The target is a DUF1330 domain-containing protein from Bacteria: MAAYLLARVEVTDWDRYKEYTKKTPGAIAKYGGKFIVRAGDMVTLEGPEETRRVVLIEFPSFEKAKEFYYSHEYQEAKKLRAGAATGQFLAIDGVD

The starting binder is an antibody Fv with a heavy chain (H:) and a light chain (L:), each numbered sequentially from its first residue: VH: EVQLQQSGPELEKPGASVKISCMASGYNILEAYMNWVKQSNGKSLEWIGNIDPLEDITRYNQKFKDKATLTVDKSSSTAYMQLKSLTSEDSAVYYCARGPPGNRGSLFFPYWGQGTSVTVSS VL: DIVMTQSPATLSVTPGDRVSLSCRASQSIYFFLHWYQQKSHESPRLLIKYASESVIPSRFSGSGSGSDFTLSINSVEPEDVGVYYCQNSYTKTRTFGSGTKLEIK

Co-folded model of the target and the binder:
Amino acid sequence: MAAYLLARVEVTDWDRYKEYTKKTPGAIAKYGGKFIVRAGDMVTLEGPEETRRVVLIEFPSFEKAKEFYYSHEYQEAKKLRAGAATGQFLAIDGVD
Amino acid sequence: EVQLQQSGPELEKPGASVKISCMASGYNILEAYMNWVKQSNGKSLEWIGNIDPLEDITRYNQKFKDKATLTVDKSSSTAYMQLKSLTSEDSAVYYCARGPPGNRGSLFFPYWGQGTSVTVSS
Amino acid sequence: DIVMTQSPATLSVTPGDRVSLSCRASQSIYFFLHWYQQKSHESPRLLIKYASESVIPSRFSGSGSGSDFTLSINSVEPEDVGVYYCQNSYTKTRTFGSGTKLEIK
């Protein structure tokens, strides 16, 4: 069953963060992931306005989403955003 | 202070191409989408599309997808719009416009360039 | 695409008048409507977002929802001369109204 990685990111060093974004598509694809929200328009419908960048990635399974996150490939990419961004990264299982 | 400085007026012949620049200052160009808007006859406004310079992803109004190409050069902090196969219908003032940061970048436009006049002679 | 219809096309007023400019969408766009002012030889300037949220403190206020929207100017001043546009952001293709030109008599 499909699962999802939701990221909400506040960037403080854009040049370093861009280097991170160059690496992540390859790592995502290796674990069967695909972007389903990337640079999509977003509106806050209720509650405090969300001003961070939001990304949603679909993976073939909850296990694959977690495997991607802890992978060598992603953990190397993650180093590129250390000190350049803060955020929330959630792995969320889909319904059957 | 956010400022968007566009290139000067263009006079072109039918069938030519033109590339309009929009230099961003007062912020990092990667922070926000850059939008482009056409103003025809000094009144009619049409959204052309935008680019997310962080992800290099473009989105186009379907009317303009075969007319306009949007790019960004981070090193010069400059966004570009190329218009190809010009006709008299492309004669207009073209604006770059910056949305708010994050994924809200084409909902509304707080910041505008001064506009670039393109005239296509017949 | 959603058609945005503004009326009147031209509005001639006296300084001090309270005026209302109308914008109608061809279908409901809920609150996803924004207002701009464009003075002669200038680029557009955002006045109101989301139908009623003022971007700048001013004599301008917005109201309406769904398909009928109003921009109100509390007391018109000579500096308010220009063209006013509404803009839809409900649909993927952003569309603008044809504008209302505000003039001083």

Every structure, contact and binding outcome below was computed from models, not measured, so read each one as a prediction.

### Variant 1: H:N103Y and H:S106N

Both mutations fell in CDR-H3. Against the starting design, which served as the first current lead, they brought no predicted change in binding, so neither was kept. The side chain of H:N103 had hydrogen-bonded to the backbone of the target's G40 and V54. Y103 instead packed against the target's W14, A39, R52 and R53 and hydrogen-bonded to R53. Meanwhile N106 lost most of S106's contact with the target's D41. A plausible reading is that new aromatic contacts offset lost polar ones.

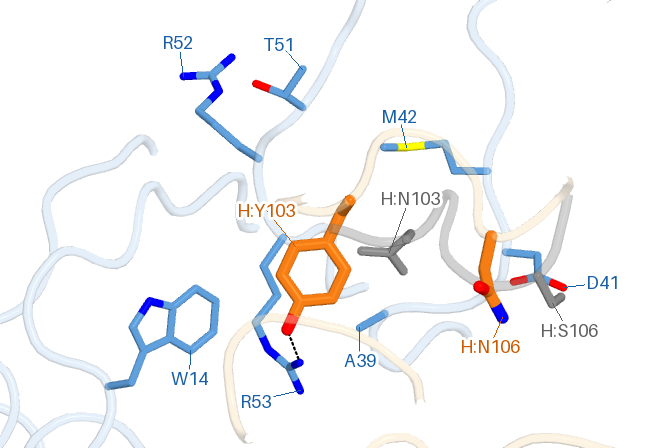
H:N103Y and H:S106N near the target's W14, A39, D41, M42, T51, R52 and R53, with old side chains in gray, new ones in orange and target residues in blue. These views use one predicted model apiece and draw its polar contacts as dashes; the text goes by what most predictions agree on, which may be fewer bonds.

### Variant 2: H:R59Q and L:R94N

One arginine in CDR-H2 and one in CDR-L3 were replaced by neutral residues. The result was a predicted loss, and the current lead stayed as it was. Both arginines had formed salt bridges with the target's D41, and H:R59 had also hydrogen-bonded to the backbone of A39. Neither replacement held a steady contact. Glutamine and asparagine carry no charge to pair with an aspartate, which probably contributed, though the two mutations were not separated.

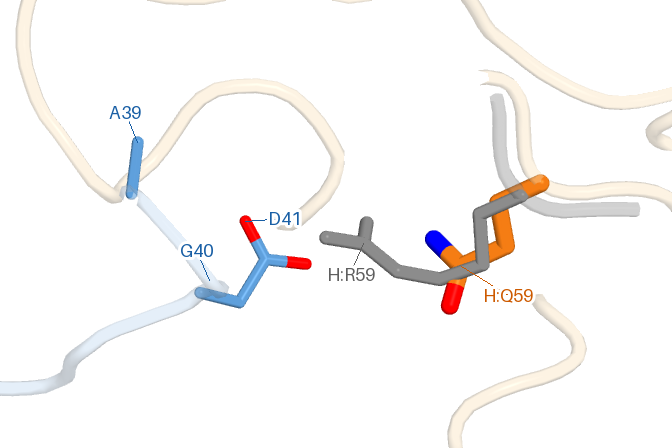
H:R59Q near the target's A39, G40 and D41.

### Variant 3: H:P53Y and H:I57Y

Two tyrosines entered CDR-H2, with no predicted change; the current lead was retained. Y53 kept the backbone hydrogen bond that P53 had made to the target's K18, and its ring also packed against that lysine. Y57 still packed on the target's A39 but no longer on R38. The added contact at 53 may have balanced the one lost at 57.

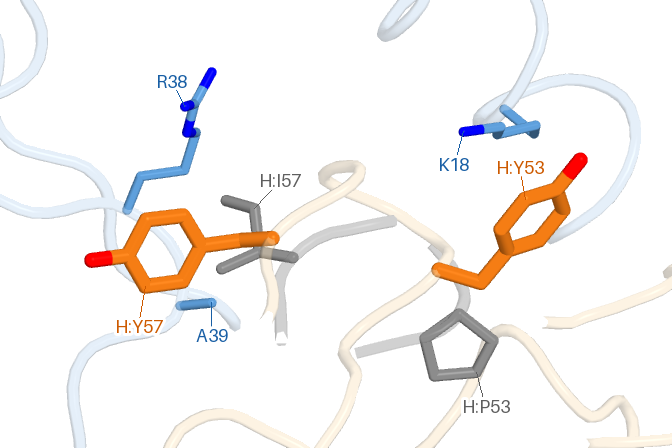
H:P53Y and H:I57Y near the target's K18, R38 and A39.

### Variant 4: H:L54A, H:D56T, H:R59E and H:R104Y

Three of these mutations were in CDR-H2 and the last in CDR-H3. Together they gave a large predicted loss and were dropped. In the current lead, L54 packed across the target's W14, Y17, K18, T21 and R53, while D56, R59 and R104 formed salt bridges with K18, D41 and E49. The model could not place this variant reliably, so its new contacts cannot be read. Losing a large hydrophobic side chain and several charge pairs at once is a likely cause, but no single mutation can be blamed.

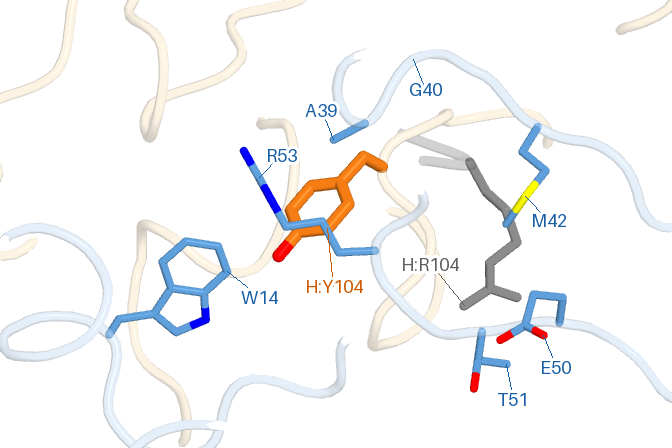
H:R104Y near the target's W14, A39, G40, M42, E50, T51 and R53.

### Variant 5: H:Y33F and L:R94H

Here a CDR-H1 tyrosine lost its hydroxyl and a CDR-L3 arginine became histidine. No predicted change followed, and the current lead stood. F33 still packed on the target's A39 but gave up Y33's hydrogen bond to that residue's backbone. H94 made only slight contact with the target's D41, where R94 had formed a salt bridge. In this pairing, the model seemed to tolerate the loss of both polar contacts.

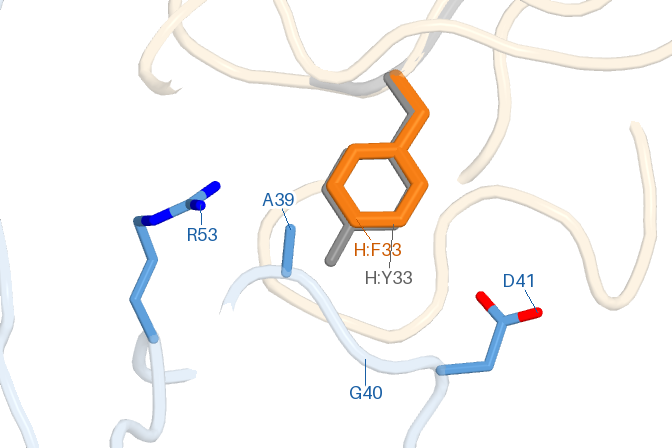
H:Y33F near the target's A39, G40, D41 and R53.

### Variant 6: H:A32R and H:Y33Q

These neighboring mutations in CDR-H1 produced a predicted gain, so R32 and Q33 were carried into a new current lead. Q33 kept the side-chain hydrogen bond to the backbone of the target's A39 while giving up Y33's packing there; glutamine is polar enough to fill that role. R32, like A32 before it, had no steady target contact. Elsewhere, H:E55 gained a salt bridge with the target's R53 as H:D52 lost its own. The contacts do not show which mutation helped.

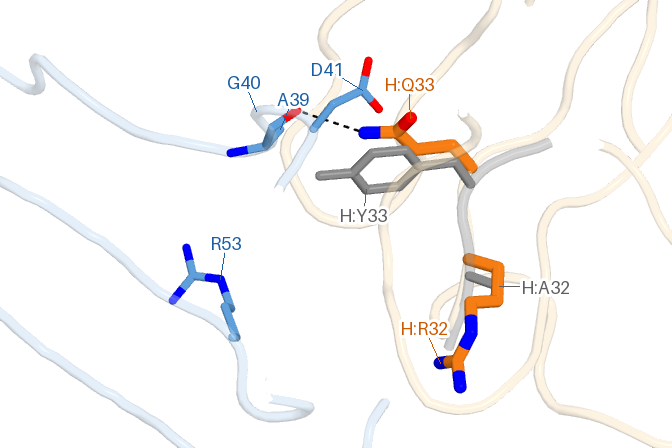
H:A32R and H:Y33Q near the target's A39, G40, D41 and R53.

### Variant 7: H:E55D and H:T58I

Both mutations were in CDR-H2, and they too gave a predicted gain: D55 and I58 joined the current lead. D55 kept E55's packing on the target's R38 and A39 and its salt bridge with R53, but not the one with R38. Position 58 had no steady target contact before or after. The listed contacts therefore do not explain the improvement, beyond showing that the shorter acid could still pair with an arginine.

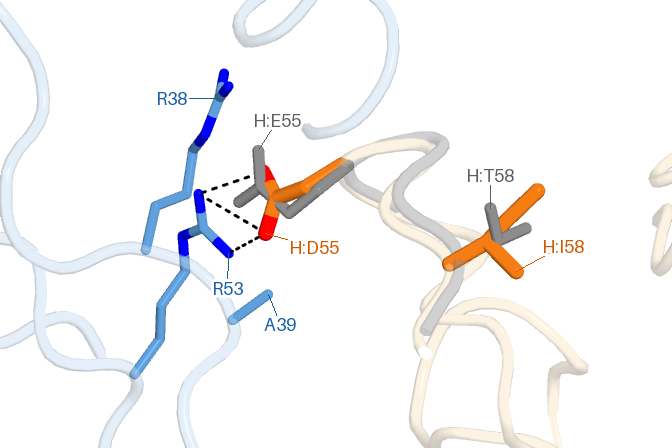
H:E55D and H:T58I near the target's R38, A39 and R53.

### Variant 8: H:P53Q, H:L54T, H:G105H and L:R94N

This set spanned CDR-H2, CDR-H3 and CDR-L3. It caused a large predicted loss, leaving the current lead in place. T54 reached only the target's W14 and Y17, abandoning L54's packing on K18, T21 and R53. Q53 kept the backbone hydrogen bond to K18, and H105 gained packing on D41, but N94 lost R94's salt bridge with D41. Threonine is smaller and more polar than leucine, so poorer hydrophobic cover at 54 is a reasonable suspect, not a proven one.

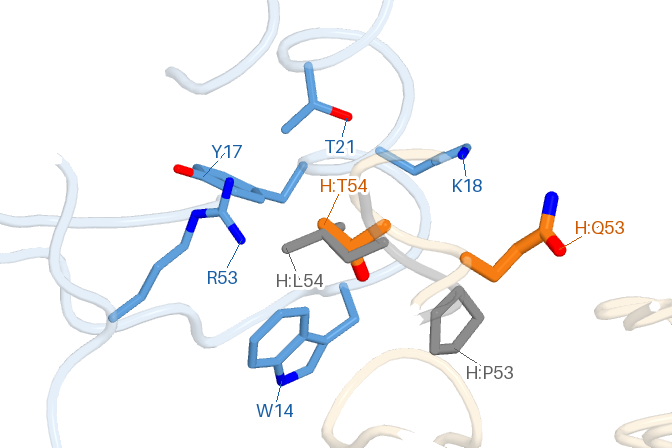
H:P53Q and H:L54T near the target's W14, Y17, K18, T21 and R53.

### Variant 9: H:L30I, H:R59W, H:G102S and H:L107F

The four mutations touched all three heavy-chain CDRs. A predicted loss resulted, and none was kept. I30 packed on the target's W14 and K18 just as L30 had. S102 gained a hydrogen bond to the target's E49, and F107 added packing on M42 to L107's packing on D41. W59, however, packed on A39 in place of R59's hydrogen bond to its backbone, and the salt bridge between H:D56 and K18 disappeared. Perhaps the extra packing could not repay those polar losses.

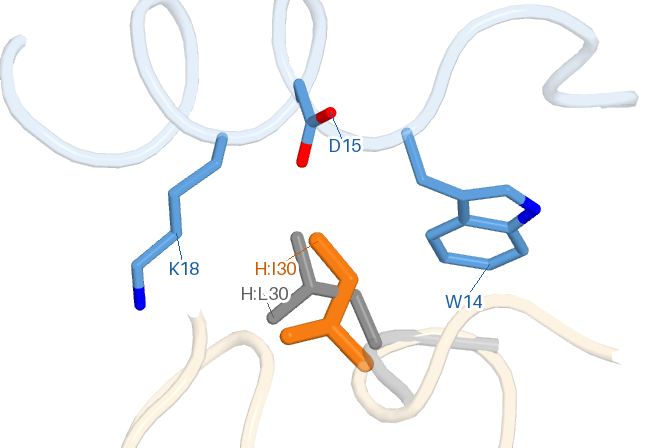
H:L30I near the target's W14, D15 and K18.

### Variant 10: H:L30M and H:L107I

One hydrophobic residue in CDR-H1 and another in CDR-H3 were swapped for others of similar character. Even so, the predicted loss was large, and the current lead was unchanged. M30 kept L30's packing on the target's W14 and K18 and added D15. I107 made only light contact with D41, M42 and V43, where L107 had packed firmly on D41. Weaker packing at 107 may have contributed, but it hardly accounts for the size of the drop.

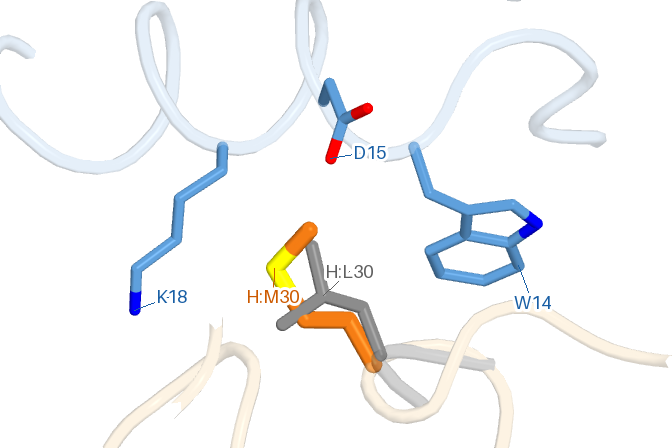
H:L30M near the target's W14, D15 and K18.

### Variant 11: H:L54F and H:I57Y

Two CDR-H2 positions took aromatic side chains, and the outcome was a large predicted loss; both mutations were discarded. F54 reproduced every listed contact of L54. Y57, by contrast, lost I57's packing on the target's R38 and A39, and H:Q33, H:D52 and H:D55 also lost their contacts with A39. The bulkier rings may have disturbed this surface. Since I57Y had been tolerated in Variant 3, it cannot be called harmful in every setting.

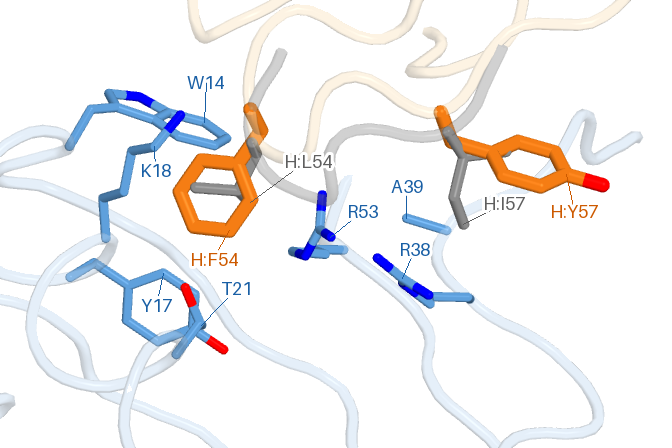
H:L54F and H:I57Y near the target's W14, Y17, K18, T21, R38, A39 and R53.

### Variant 12: H:L54A and H:S106E

A CDR-H2 leucine was cut back to alanine, and a CDR-H3 serine became glutamate. Again the predicted loss was large, and the current lead remained. A54 packed only on the target's W14, losing Y17, K18, T21 and R53. E106 lost the backbone hydrogen bond that S106 had made to D41. Alanine's small side chain offers little hydrophobic surface, and a glutamate near an aspartate would be expected to repel it; either could have contributed.

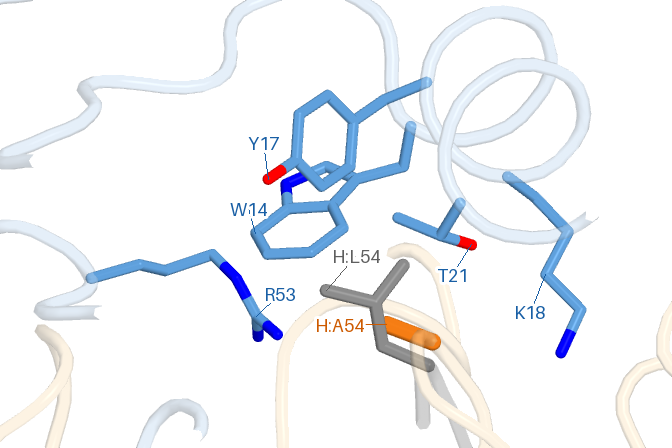
H:L54A near the target's W14, Y17, K18, T21 and R53.

### Variant 13: H:L30A, H:L54F, H:D55E and H:I57Y

This combination changed one CDR-H1 residue and three in CDR-H2, returning position 55 to glutamate. It suffered a large predicted loss and was rejected. The four original residues had covered the target's W14, Y17, K18, T21, R38, A39 and R53. The model gave no dependable placement for the variant, so there are no new contacts to interpret. Alanine at 30 would offer less hydrophobic surface to W14, but its share of the loss is unknown.

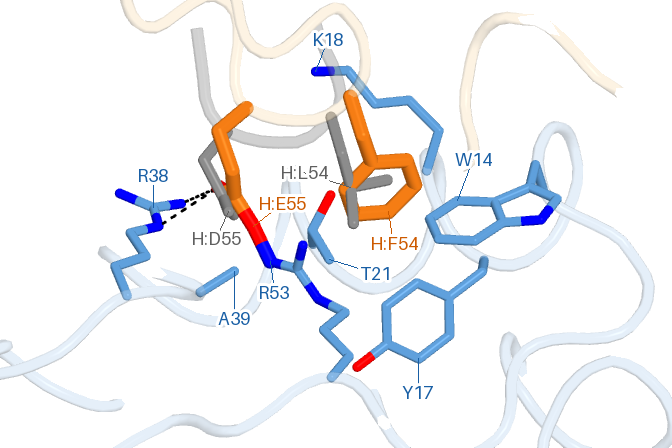
H:L54F and H:D55E near the target's W14, Y17, K18, T21, R38, A39 and R53.

### Variant 14: H:P100G, L:F32L, L:E53Q and L:Y90N

One mutation lay in CDR-H3 and one in each light-chain CDR. The set gave a predicted gain, and all four mutations entered the current lead. L32 kept F32's packing on the target's V43, while the unchanged neighbor L:F31 newly packed on V43 and L45. Positions H:100, L:53 and L:90 had no steady target contact before or after. The added hydrophobic contact from F31 may have helped, but the gain cannot be assigned to any one mutation.

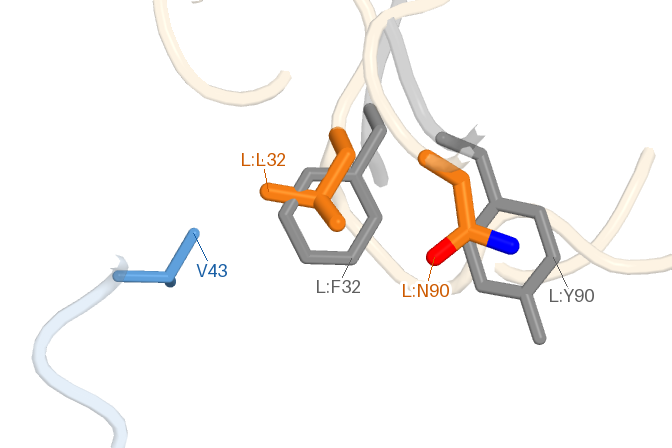
L:F32L and L:Y90N near the target's V43.

### Variant 15: H:R59N and H:S106I

These mutations, in CDR-H2 and CDR-H3, led to a predicted loss, so the current lead held. N59 made no steady contact, losing R59's hydrogen bond to the backbone of the target's A39. I106 only grazed D41, without S106's backbone hydrogen bond. H:Q33, H:D52 and H:D55 lost contact with A39 as well. Asparagine's shorter side chain may be unable to replace arginine's reach.

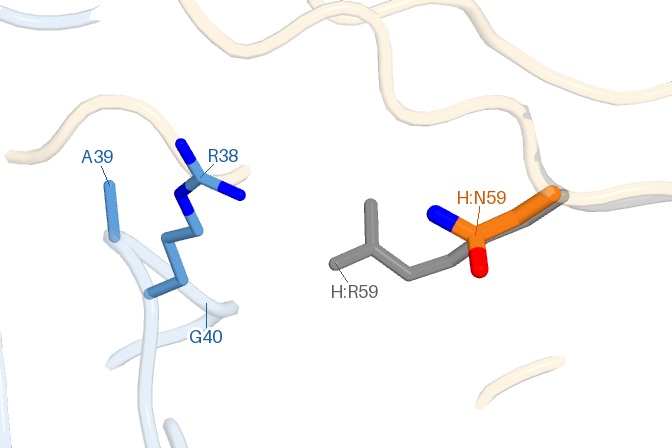
H:R59N near the target's R38, A39 and G40.

### Variant 16: H:I57L and L:R94L

Leucine replaced a CDR-H2 isoleucine and a CDR-L3 arginine. The model returned a predicted loss, and neither mutation was adopted. L57 still packed on the target's R38, as I57 had. L94 lost the salt bridge with D41, as expected for an uncharged side chain, although H:S106 gained a hydrogen bond to that aspartate. H:R59 also lost its bond to A39's backbone.

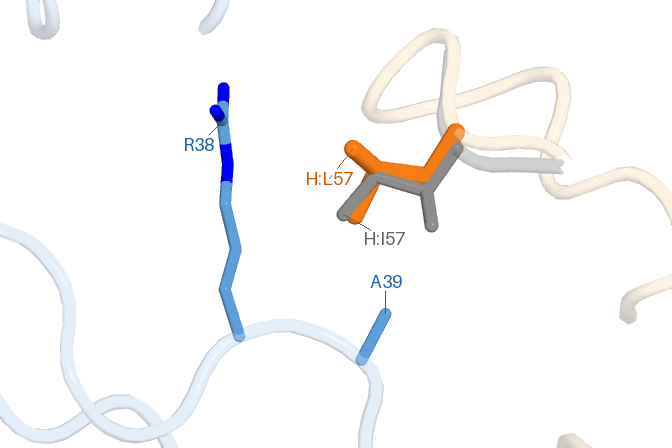
H:I57L near the target's R38 and A39.

### Variant 17: H:D56Q and H:R59L

Two charged CDR-H2 residues became neutral, at the cost of a predicted loss; the current lead was kept. Q56 no longer formed D56's salt bridge with the target's K18, and L59 lost R59's hydrogen bond to the backbone of A39. H:D55 stopped packing on A39 too. Removing charge and polarity here probably hurt, though the two effects cannot be divided.

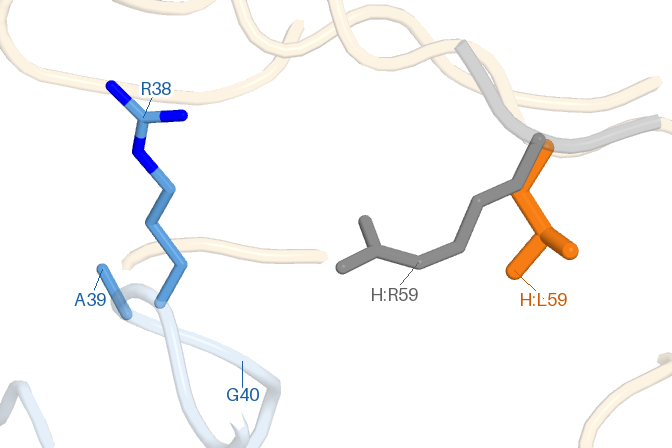
H:R59L near the target's R38, A39 and G40.

### The overall best design

The best design was the lead established by Variant 14. It carries H:A32R, H:Y33Q, H:E55D, H:T58I, H:P100G, L:F32L, L:E53Q and L:Y90N, and its predicted gain over the starting design was large.

VH: EVQLQQSGPELEKPGASVKISCMASGYNILERQMNWVKQSNGKSLEWIGNIDPLDDIIRYNQKFKDKATLTVDKSSSTAYMQLKSLTSEDSAVYYCARGGPGNRGSLFFPYWGQGTSVTVSS VL: DIVMTQSPATLSVTPGDRVSLSCRASQSIYFLLHWYQQKSHESPRLLIKYASQSVIPSRFSGSGSGSDFTLSINSVEPEDVGVYYCQNSNTKTRTFGSGTKLEIK

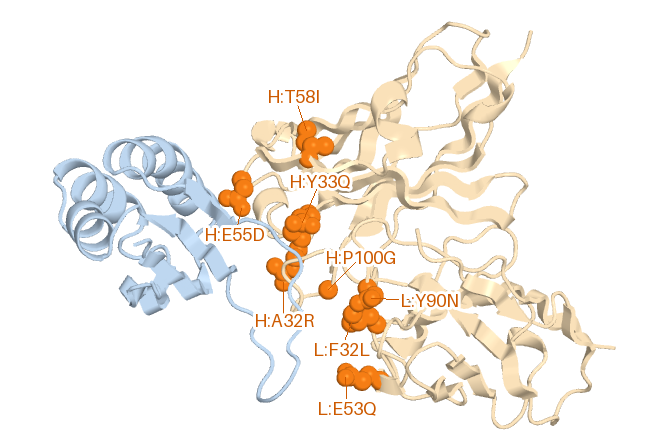
The whole final complex, with the target in pale blue, the binder in pale orange and the side chains that differ from the start as orange spheres.

### What this target wants from a binder

The predictions favor a hydrophobic anchor in CDR-H2. H:L54 covers the target's W14, Y17, K18, T21 and R53, and every variant that replaced it, with alanine, threonine or phenylalanine, lost heavily. Other mutations were always present, so the evidence is strong but not isolated.

Around that anchor, charge should complement the target. An acid at H:55 suits R38 and R53, with aspartate part of a gain, and H:D56 suits K18. Arginine is favored at H:59, where all five replacements tried came with losses. L:R94 pairs with D41, but histidine was tolerated there once, so its weight is less certain.

At H:33, a polar side chain that can bond to A39's backbone fits the best design, though phenylalanine caused no predicted change earlier. Leucine remains the safer choice at H:30 and H:107, because even similar hydrophobic residues appeared only in losing combinations. On the light chain, hydrophobic residues at 31 and 32 suit V43 and L45.

The predictions advise against shrinking H:54, removing the charge at H:56 or H:59, and placing an acid near D41. They also urge caution with tyrosine at H:57, which was neutral once and twice part of large losses. Finally, some gains included residues without steady target contact, a reminder that contacts alone do not explain every prediction.